# Nanobody replacements against CSON005129

The target was the CSON005129 protein of Culicoides sonorensis.

Target sequence: MSLKSDSMWPRITSEFKKSDPNHRSLTAIFQFNVKRNGQLRKIITIDCKNLTIKDGAVEDPDAILFIEDDALINCAKREATILQSIKDKKASVTGDLDLFQKLSDKFPKKH

Starting nanobody, numbered sequentially along the chain: EVQLVESGGGVVQPGGSLRLSCVASRIDFPKIIFAWYRQTPGNQRDWLATIPKRGRAKYADSVKGRFTVSRDNAKNTVYLQMNSLRPEDTALYYCRDTRDAYWGQGTLVTVSS

The predicted pose of the binder on its target:
């Protein structure tokens, strides 16, 4: 079955096509481990340095977000925060949490 | 199933040092990226440091310069060396296998004068 968050990744790809690769303020590598009902369903890695998105994990991400699918889409819609999702036991983070705030700031606030 | 056991916590005066250990079992240890976290009551677990397979560790700004991580693949152990401890470092300290949500039981560090 598809995930609610599946709509996010093509939007991020589109935003990468608009970016100037020579003037990036955020160059971190982000891994998203997306779960549904506690089961890992998808891993997506966003590389802001090379402006790529790939399926699967990478060896040395700067940050990893472990998150339930519904919590992830709610964060993208600004109906929740990552911190609230962590408090609700729907998410956890390895790496600097501020990196995810910086990532959110780079993308339009729509959906 | 993976087991992670933290140890080395205790009571120390401000300015003191402690070394925490995390022994991992049932795991392909050299292939695992580990992390250290801490938690105060009523709060979430805060990331402190990441121990890579190879290369340089990463640290949260709050502990950079004071805390150092290392690993010993022969002993299946990761370490957290904590120096210049402050009362704000009082917490339950956890290690984590970053592939999944496996956590240790935690070891308590108390920094008080």
């Amino acid at each position: 079955m598809s995930l609610k968050s599946d709509s996010m990744w093509p939007r991020i790809t589109s935003e990468f096509k608009k970016s100037d690769p020579n003037h990036r303020s955020l160059t971190a590598i982000f891994q998203f481990n997306v779960k549904r009902n506690g089961q890992l369903r998808k891993i997506i890695t966003i590389d802001c340095k090379n402006l790529t998105i790939k399926d699967g994990a990478v060896e040395d991400p700067d940050a990893i977000l472990f998150i339930e699918d519904d919590a992830l889409i709610n964060c993208a819609k600004r109906e929740a925060t990552i911190l609230q999702s962590i408090k609700d036991k729907k998410a956890s983070v390895t790496g600097d949490l501020d990196l995810f705030q910086k990532l959110s700031d780079k993308f339009p606030k729509k959906h | 199933e993976v087991q992670l056991v933290e140890s080395g916590g205790g009571v120390v005066q401000p300015g003191g040092s402690l070394r925490l250990s995390c022994v991992a079992s049932r795991i392909d240890f050299p292939k695992i990226i580990f992390a250290w976290y801490r938690q105060t009551p009523g709060n979430q677990r805060d990331w402190l440091a990441t121990i890579p397979k190879r290369g340089r560790a990463k640290y949260a700004d709050s502990v950079k310069g004071r805390f150092t991580v290392s690993r010993d693949n022969a002993k299946n152990t990761v370490y957290l060396q904590m120096n210049s401890l402050r009362p704000e470092d009082t917490a339950l300290y956890y290690c984590r296998d970053t592939r999944d949500a496996y956590w240790g039981q935690g070891t308590l560090v108390t920094v008080s004068s």

Every structure and binding effect here came from a model, and none is an experimental finding.

## D100Y

We began in the binder's CDR3, where Asp100 only grazed the target's Phe66. Assessed with D100Y, the binder was predicted to perform like the starting design, which remained the incumbent. The tyrosine found no steady partner, although the binder's Lys53 gained a salt bridge to the target's Glu59 and its Ala101 settled against the target's Phe66.

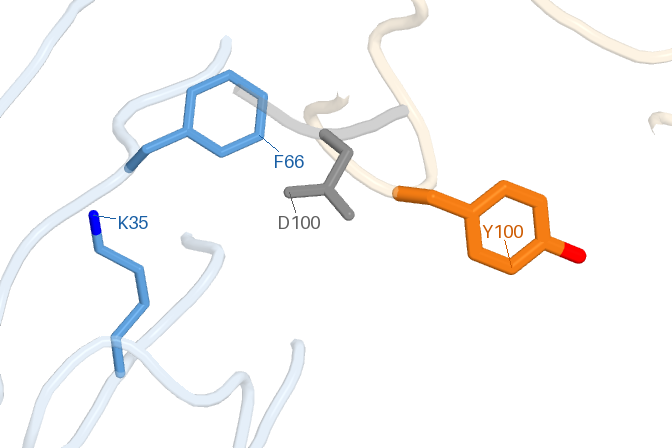
D100Y near the target's Lys35 and Phe66, with the old side chain gray, the new one orange and target residues blue. Dashes in these pictures mark polar contacts in a single prediction; a bond that most other predictions lack is treated as absent in the text.

## K58D/R96L/A101T

The binder's Lys58, in CDR2, formed salt bridges with the target's Asp60 and Asp62 and a hydrogen bond to the Pro61 backbone. In CDR3, Arg96 lay against the target's Phe66 and hydrogen-bonded to its Ser92, while Ala101 brushed its Lys35. Predicted binding went down sharply, and the model could not place the binder reliably. Putting an acid opposite two acids was one plausible cause.

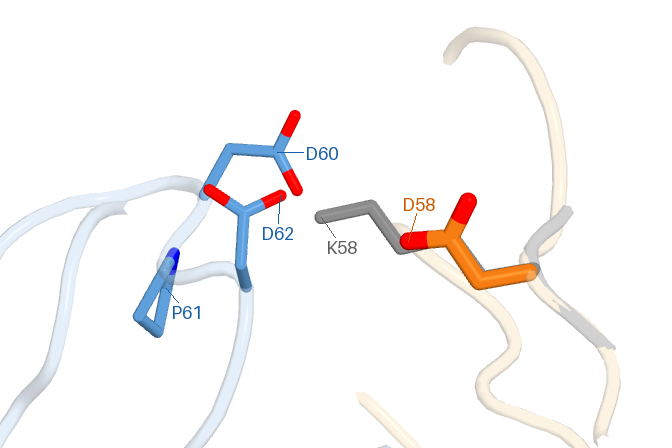
K58D, overlaid on the earlier pose, with the target's Asp60, Pro61 and Asp62.

## K53I/A101G

The binder's Lys53, in CDR2, rested on the target's Glu59, and Ala101 had just that light touch on the target's Lys35. In this model, the pair appeared to leave the binder far better at binding, and it became the incumbent. Ile53 still rested on the glutamate, Gly101 grazed the target's Phe66, and the binder's Lys58 lost its bridge to the target's Asp62. These contacts did not explain the gain, and neither replacement was tested alone.

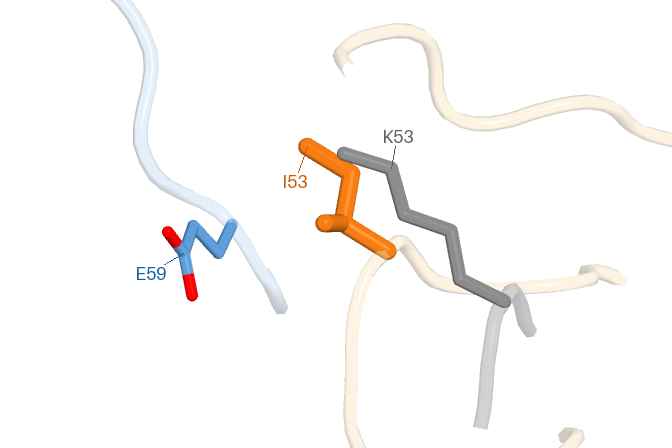
K53I beside the target's Glu59.

## I33M/R96I/R99Y

The binder's Ile33, in CDR1, leaned on the target's Glu59 and Pro61. Arg96 held the target's Phe66 and Ser92, and the backbone of Arg99, in CDR3, hydrogen-bonded to the target's Asn33. Given these replacements, the model expected greatly diminished binding. No dependable pose emerged, so we could not apportion the loss.

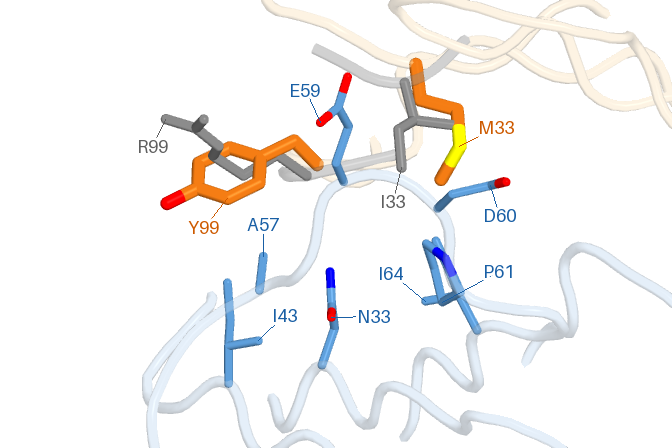
R99Y and I33M with the target's Asn33, Ile43, Ala57, Glu59 and Pro61.

## I53R/T98F/G101M

Here the binder's Ile53 sat on the target's Glu59, and Gly101 skimmed its Phe66. Thr98, in CDR3, made a backbone hydrogen bond to the target's Asn33 and touched its Ile64. The variant was predicted to underperform the incumbent badly, with no trustworthy placement. All three side chains had grown, so crowding was a possibility.

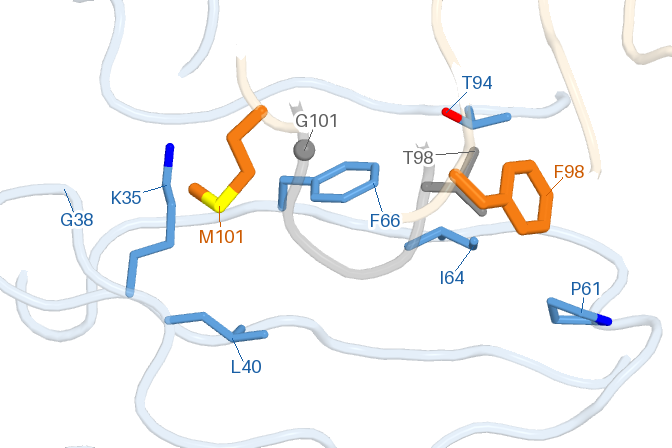
T98F and G101M with the target's Lys35, Leu40, Ile64 and Phe66.

## A35Q/K58H

The binder's Ala35, in CDR1, just reached the target's Thr94, while Lys58 paired with the target's Asp60 and lay against its Asp62. Modelled binding fell steeply, and the pose became uncertain. Histidine is shorter than lysine and mostly uncharged, so it may have forfeited the salt bridge, though the glutamine could also have contributed.

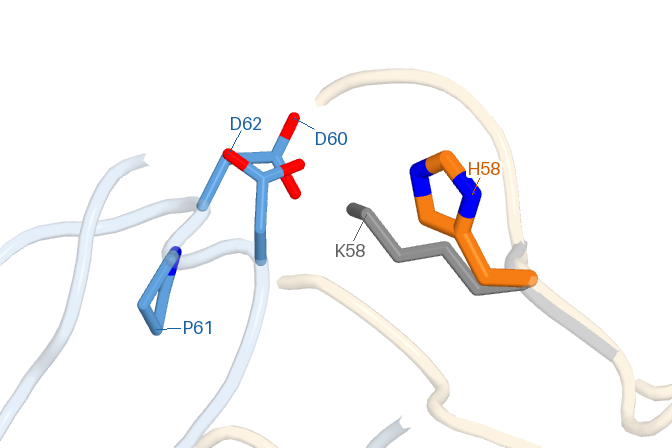
K58H, overlaid on the earlier pose, with the target's Asp60, Pro61 and Asp62.

## A35R/R96Y

This round replaced the binder's Ala35, near the target's Thr94, along with Arg96, the partner of the target's Phe66 and Ser92. In the model, the binder appeared far worse at binding and found no convincing pose. Arginine may have been too large for the alanine's place, and tyrosine may have been unable to reproduce Arg96's contacts.

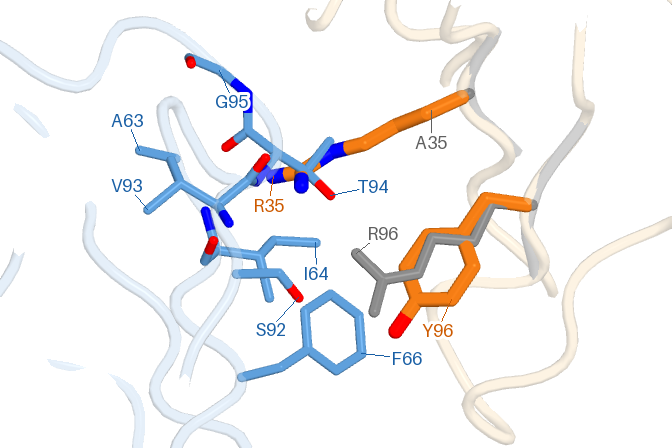
R96Y and A35R, overlaid on the earlier pose, with the target's Phe66, Ser92 and Thr94.

## I33M

Now the binder's Ile33, which touched the target's Glu59 and Pro61, was changed alone. The model expected diminished binding. Methionine kept the proline contact but lost the glutamate, suggesting that the branched isoleucine fitted this loop better than a flexible, unbranched chain.

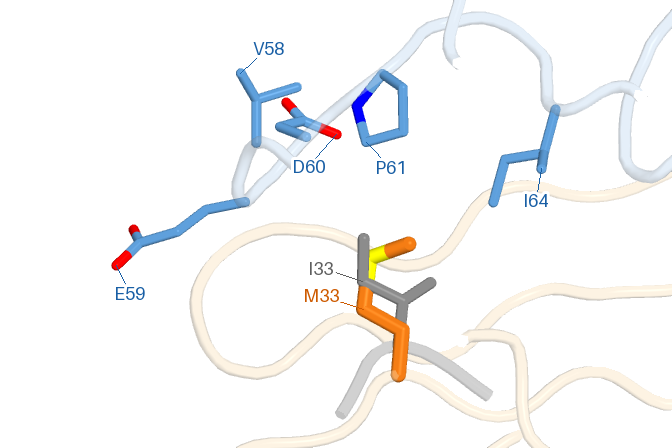
I33M beside the target's Glu59 and Pro61.

## I53M/T98D/D100Y

The binder's Ile53 contacted the target's Glu59, Thr98 its Asn33 and Ile64, and Asp100, faintly, its Leu40 and Phe66. Assessed together, these replacements were predicted to underperform the incumbent. Met53 added a backbone hydrogen bond with the glutamate, Asp98 kept both contacts, and Tyr100 leaned on the leucine. However, the binder's framework Gln44 left the target's Ile86, and a charge beside the hydrophobic isoleucine at target position 64 may have been costly.

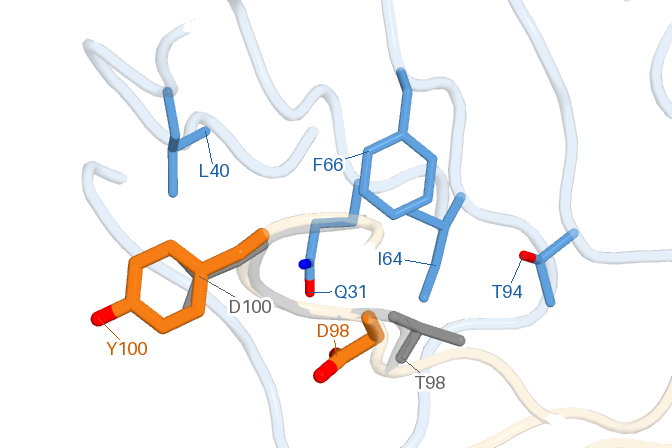
T98D and D100Y with the target's Leu40, Ile64 and Phe66.

## P52K/R96G/R99D

The binder's Pro52, in CDR2, rested on the target's Asp60. Arg96 engaged the target's Phe66 and Ser92, and Arg99's backbone bonded to its Asn33. Predicted binding dropped a long way, leaving no reliable pose. Losing Arg96's side chain was a reasonable suspect, but three changes obscured the cause.

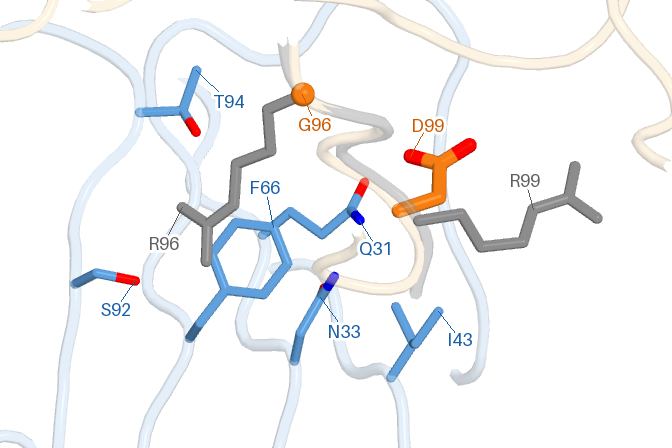
R99D and R96G, overlaid on the earlier pose, with the target's Asn33, Ile43, Phe66 and Ser92.

## R99Y

The binder's Arg99 held the target's Asn33 through its backbone alone. In this model, R99Y appeared to leave the binder better at binding, and it became the incumbent. Tyrosine kept the hydrogen bond and added contacts with the target's Leu40, Ile43 and Ala57. An aromatic ring probably suited that nonpolar patch better than a charged chain. Notice that the same replacement had been part of I33M/R96I/R99Y, where its companions presumably masked any benefit.

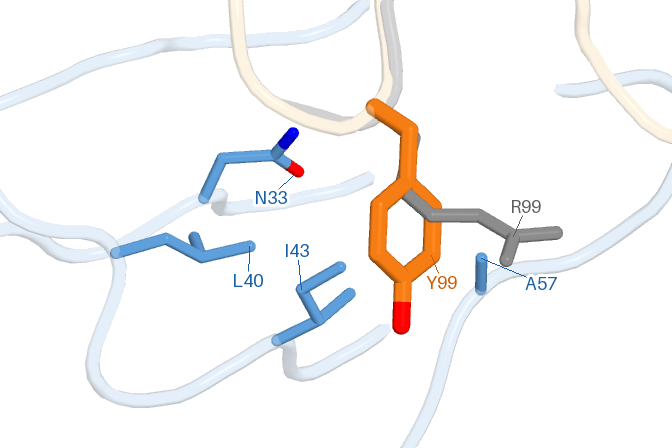
R99Y with the target's Asn33, Leu40, Ile43 and Ala57.

## R96L

Next the binder's Arg96, against the target's Phe66 and bonded to its Ser92, was replaced by itself. Given leucine, the model expected severely diminished binding and offered no credible pose. Arginine can both lie along a ring and donate hydrogen bonds, and a nonpolar surface alone was apparently no substitute.

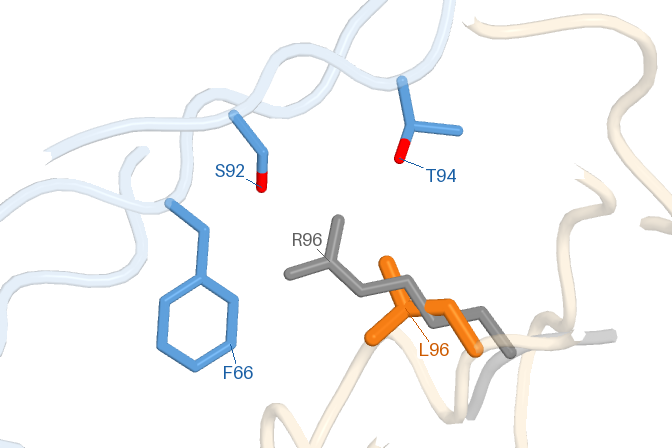
R96L with the target's Phe66, Ser92 and Thr94.

## K58N

The binder's Lys58 still bridged to the target's Asp60 and touched its Asp62. With asparagine, the binder was predicted to fall far short of the incumbent and could not be placed with confidence. This acidic loop seemed to need a long, positive side chain, consistent with the earlier aspartate and histidine variants.

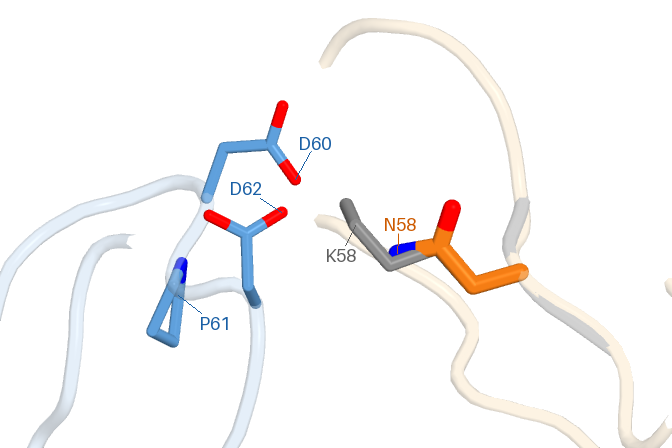
K58N, overlaid on the earlier pose, with the target's Asp60, Pro61 and Asp62.

## T98D

The binder's Thr98 touched the target's Ile64 and bonded through its backbone to the target's Asn33. With T98D, computed binding went down heavily. Aspartate stayed against the isoleucine but lost the hydrogen bond, while the binder's Pro52 gained contact with the target's Asp60. That hydrogen bond had survived in the earlier Asp98 variant, so the likelier shared problem was a charge against a nonpolar surface.

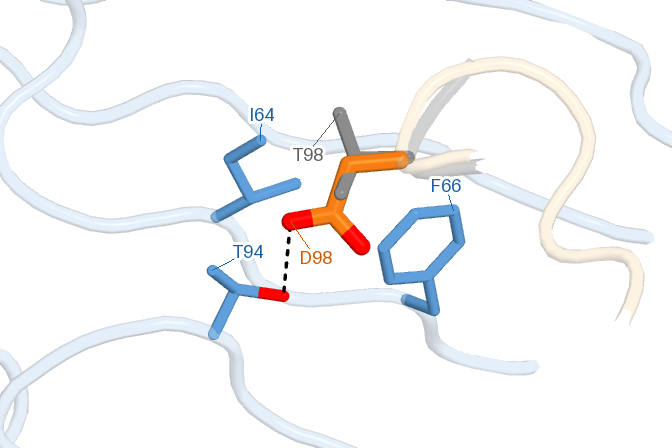
T98D with the target's Ile64, Phe66 and Thr94.

## K58R/G101A

The binder's Lys58 faced the target's Asp60 and Asp62, and Gly101 skimmed its Phe66. In the model, this pair appeared to leave the binder worse at binding. Yet Arg58 bridged both aspartates and bonded to the loop's backbone, Ala101 pressed on the phenylalanine, and the binder's Thr50 and Pro52 gained contacts. Meanwhile its Tyr99 lost the target's Asn33 and Ala57. Disturbing CDR3 may have outweighed those gains, though neither replacement could be singled out.

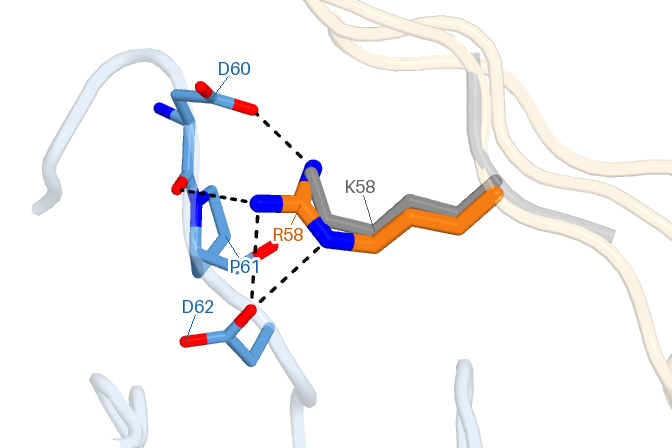
K58R with the target's Asp60, Pro61 and Asp62.

## D100E

The binder's Asp100 lightly touched the target's Leu40 and Phe66. Given D100E, the model expected essentially unaltered binding, and the incumbent stayed. Glutamate grazed the same residues and the target's Lys35, without a salt bridge. As with the tyrosine in the opening round, this position seemed too peripheral to matter much.

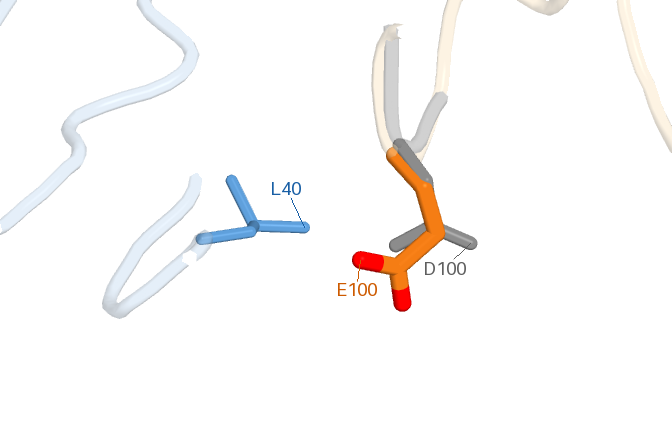
D100E beside the target's Leu40.

## P30S/T98A/D100Y

The binder's Pro30, in CDR1, had no lasting target contact. Thr98 met the target's Asn33 and Ile64, and Asp100 brushed its Leu40 and Phe66. This variant was predicted to outperform the incumbent and took its place. Ser30 stayed clear, Tyr100 touched the same residues lightly, and Ala98 kept the backbone bond while giving up the isoleucine. The binder's Pro52 gained the target's Asp60, and its Ile33 lost the target's Glu59. The contacts offered no clear explanation, and no single replacement could take the credit.

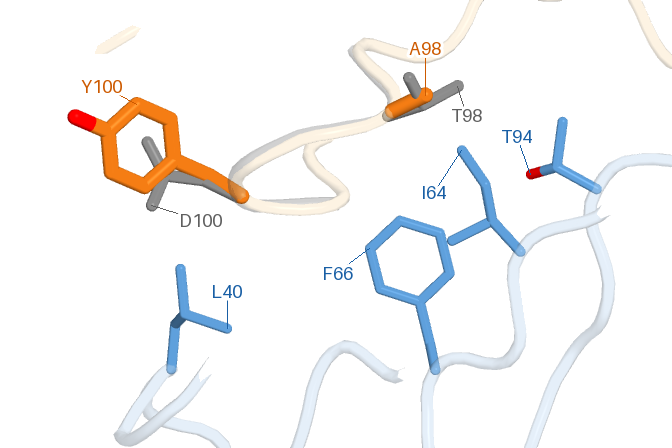
T98A and D100Y with the target's Leu40, Ile64, Phe66 and Thr94.

## R96A

The binder's Arg96 held the target's Phe66 and Ser92, but also sat near the like charge of its Lys35. With R96A, predicted binding went down, and the incumbent stood. Alanine made no steady contact, and the binder's Ala98 lost its bond to the target's Asn33. Arginine's contacts were apparently worth more than any repulsion cost.

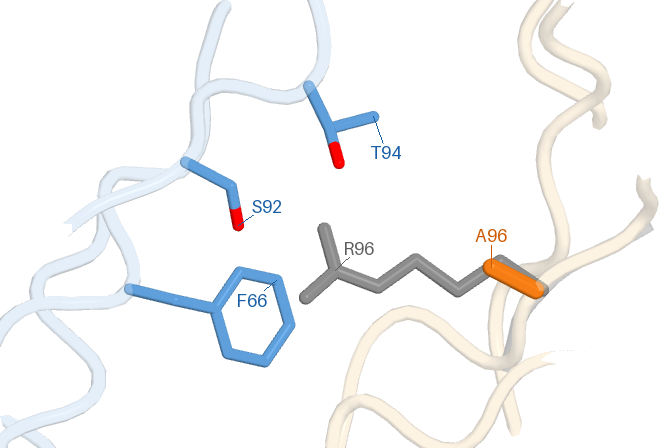
R96A with the target's Phe66, Ser92 and Thr94.

## P30S/K53I/T98A/R99Y/D100Y/A101G together

The best design carried these six replacements. It was predicted to bind far better than the start, with a confidently modelled interface.

Final sequence: EVQLVESGGGVVQPGGSLRLSCVASRIDFSKIIFAWYRQTPGNQRDWLATIPIRGRAKYADSVKGRFTVSRDNAKNTVYLQMNSLRPEDTALYYCRDAYYGYWGQGTLVTVSS

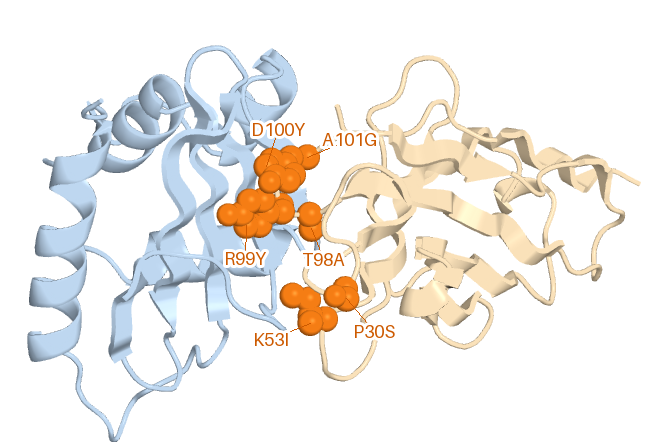
The final complex, with the target pale blue, the binder pale orange and side chains differing from the start as orange spheres.

So what did this target want? The predictions favored three main side chains on the binder: lysine at 58 facing the target's acidic Asp60 and Asp62, arginine at 96 spanning its Phe66 and Ser92, and tyrosine at 99 covering its Leu40, Ile43 and Ala57. They also favored a small, uncharged residue at binder position 98, with the backbone of 98 and 99 bonded to the target's Asn33.

Around these, the binder's Ile33, Pro52, Ile53 and Arg54 met the target's loop from Glu59 to Pro61, with Arg54 supplying a salt bridge. The framework's Tyr37, Gln44 and Trp47, never varied, held the target's Ile86 and the stretch from Val93 to Gly95. Binder position 100 was tolerant, and glycine at 101 was favored only together with Ile53.

The predictions argued against replacing the binder's Arg96, removing the positive charge at 58, putting an acid at 98 or using methionine at 33. Larger residues at 35 also looked risky, although they were never tried alone.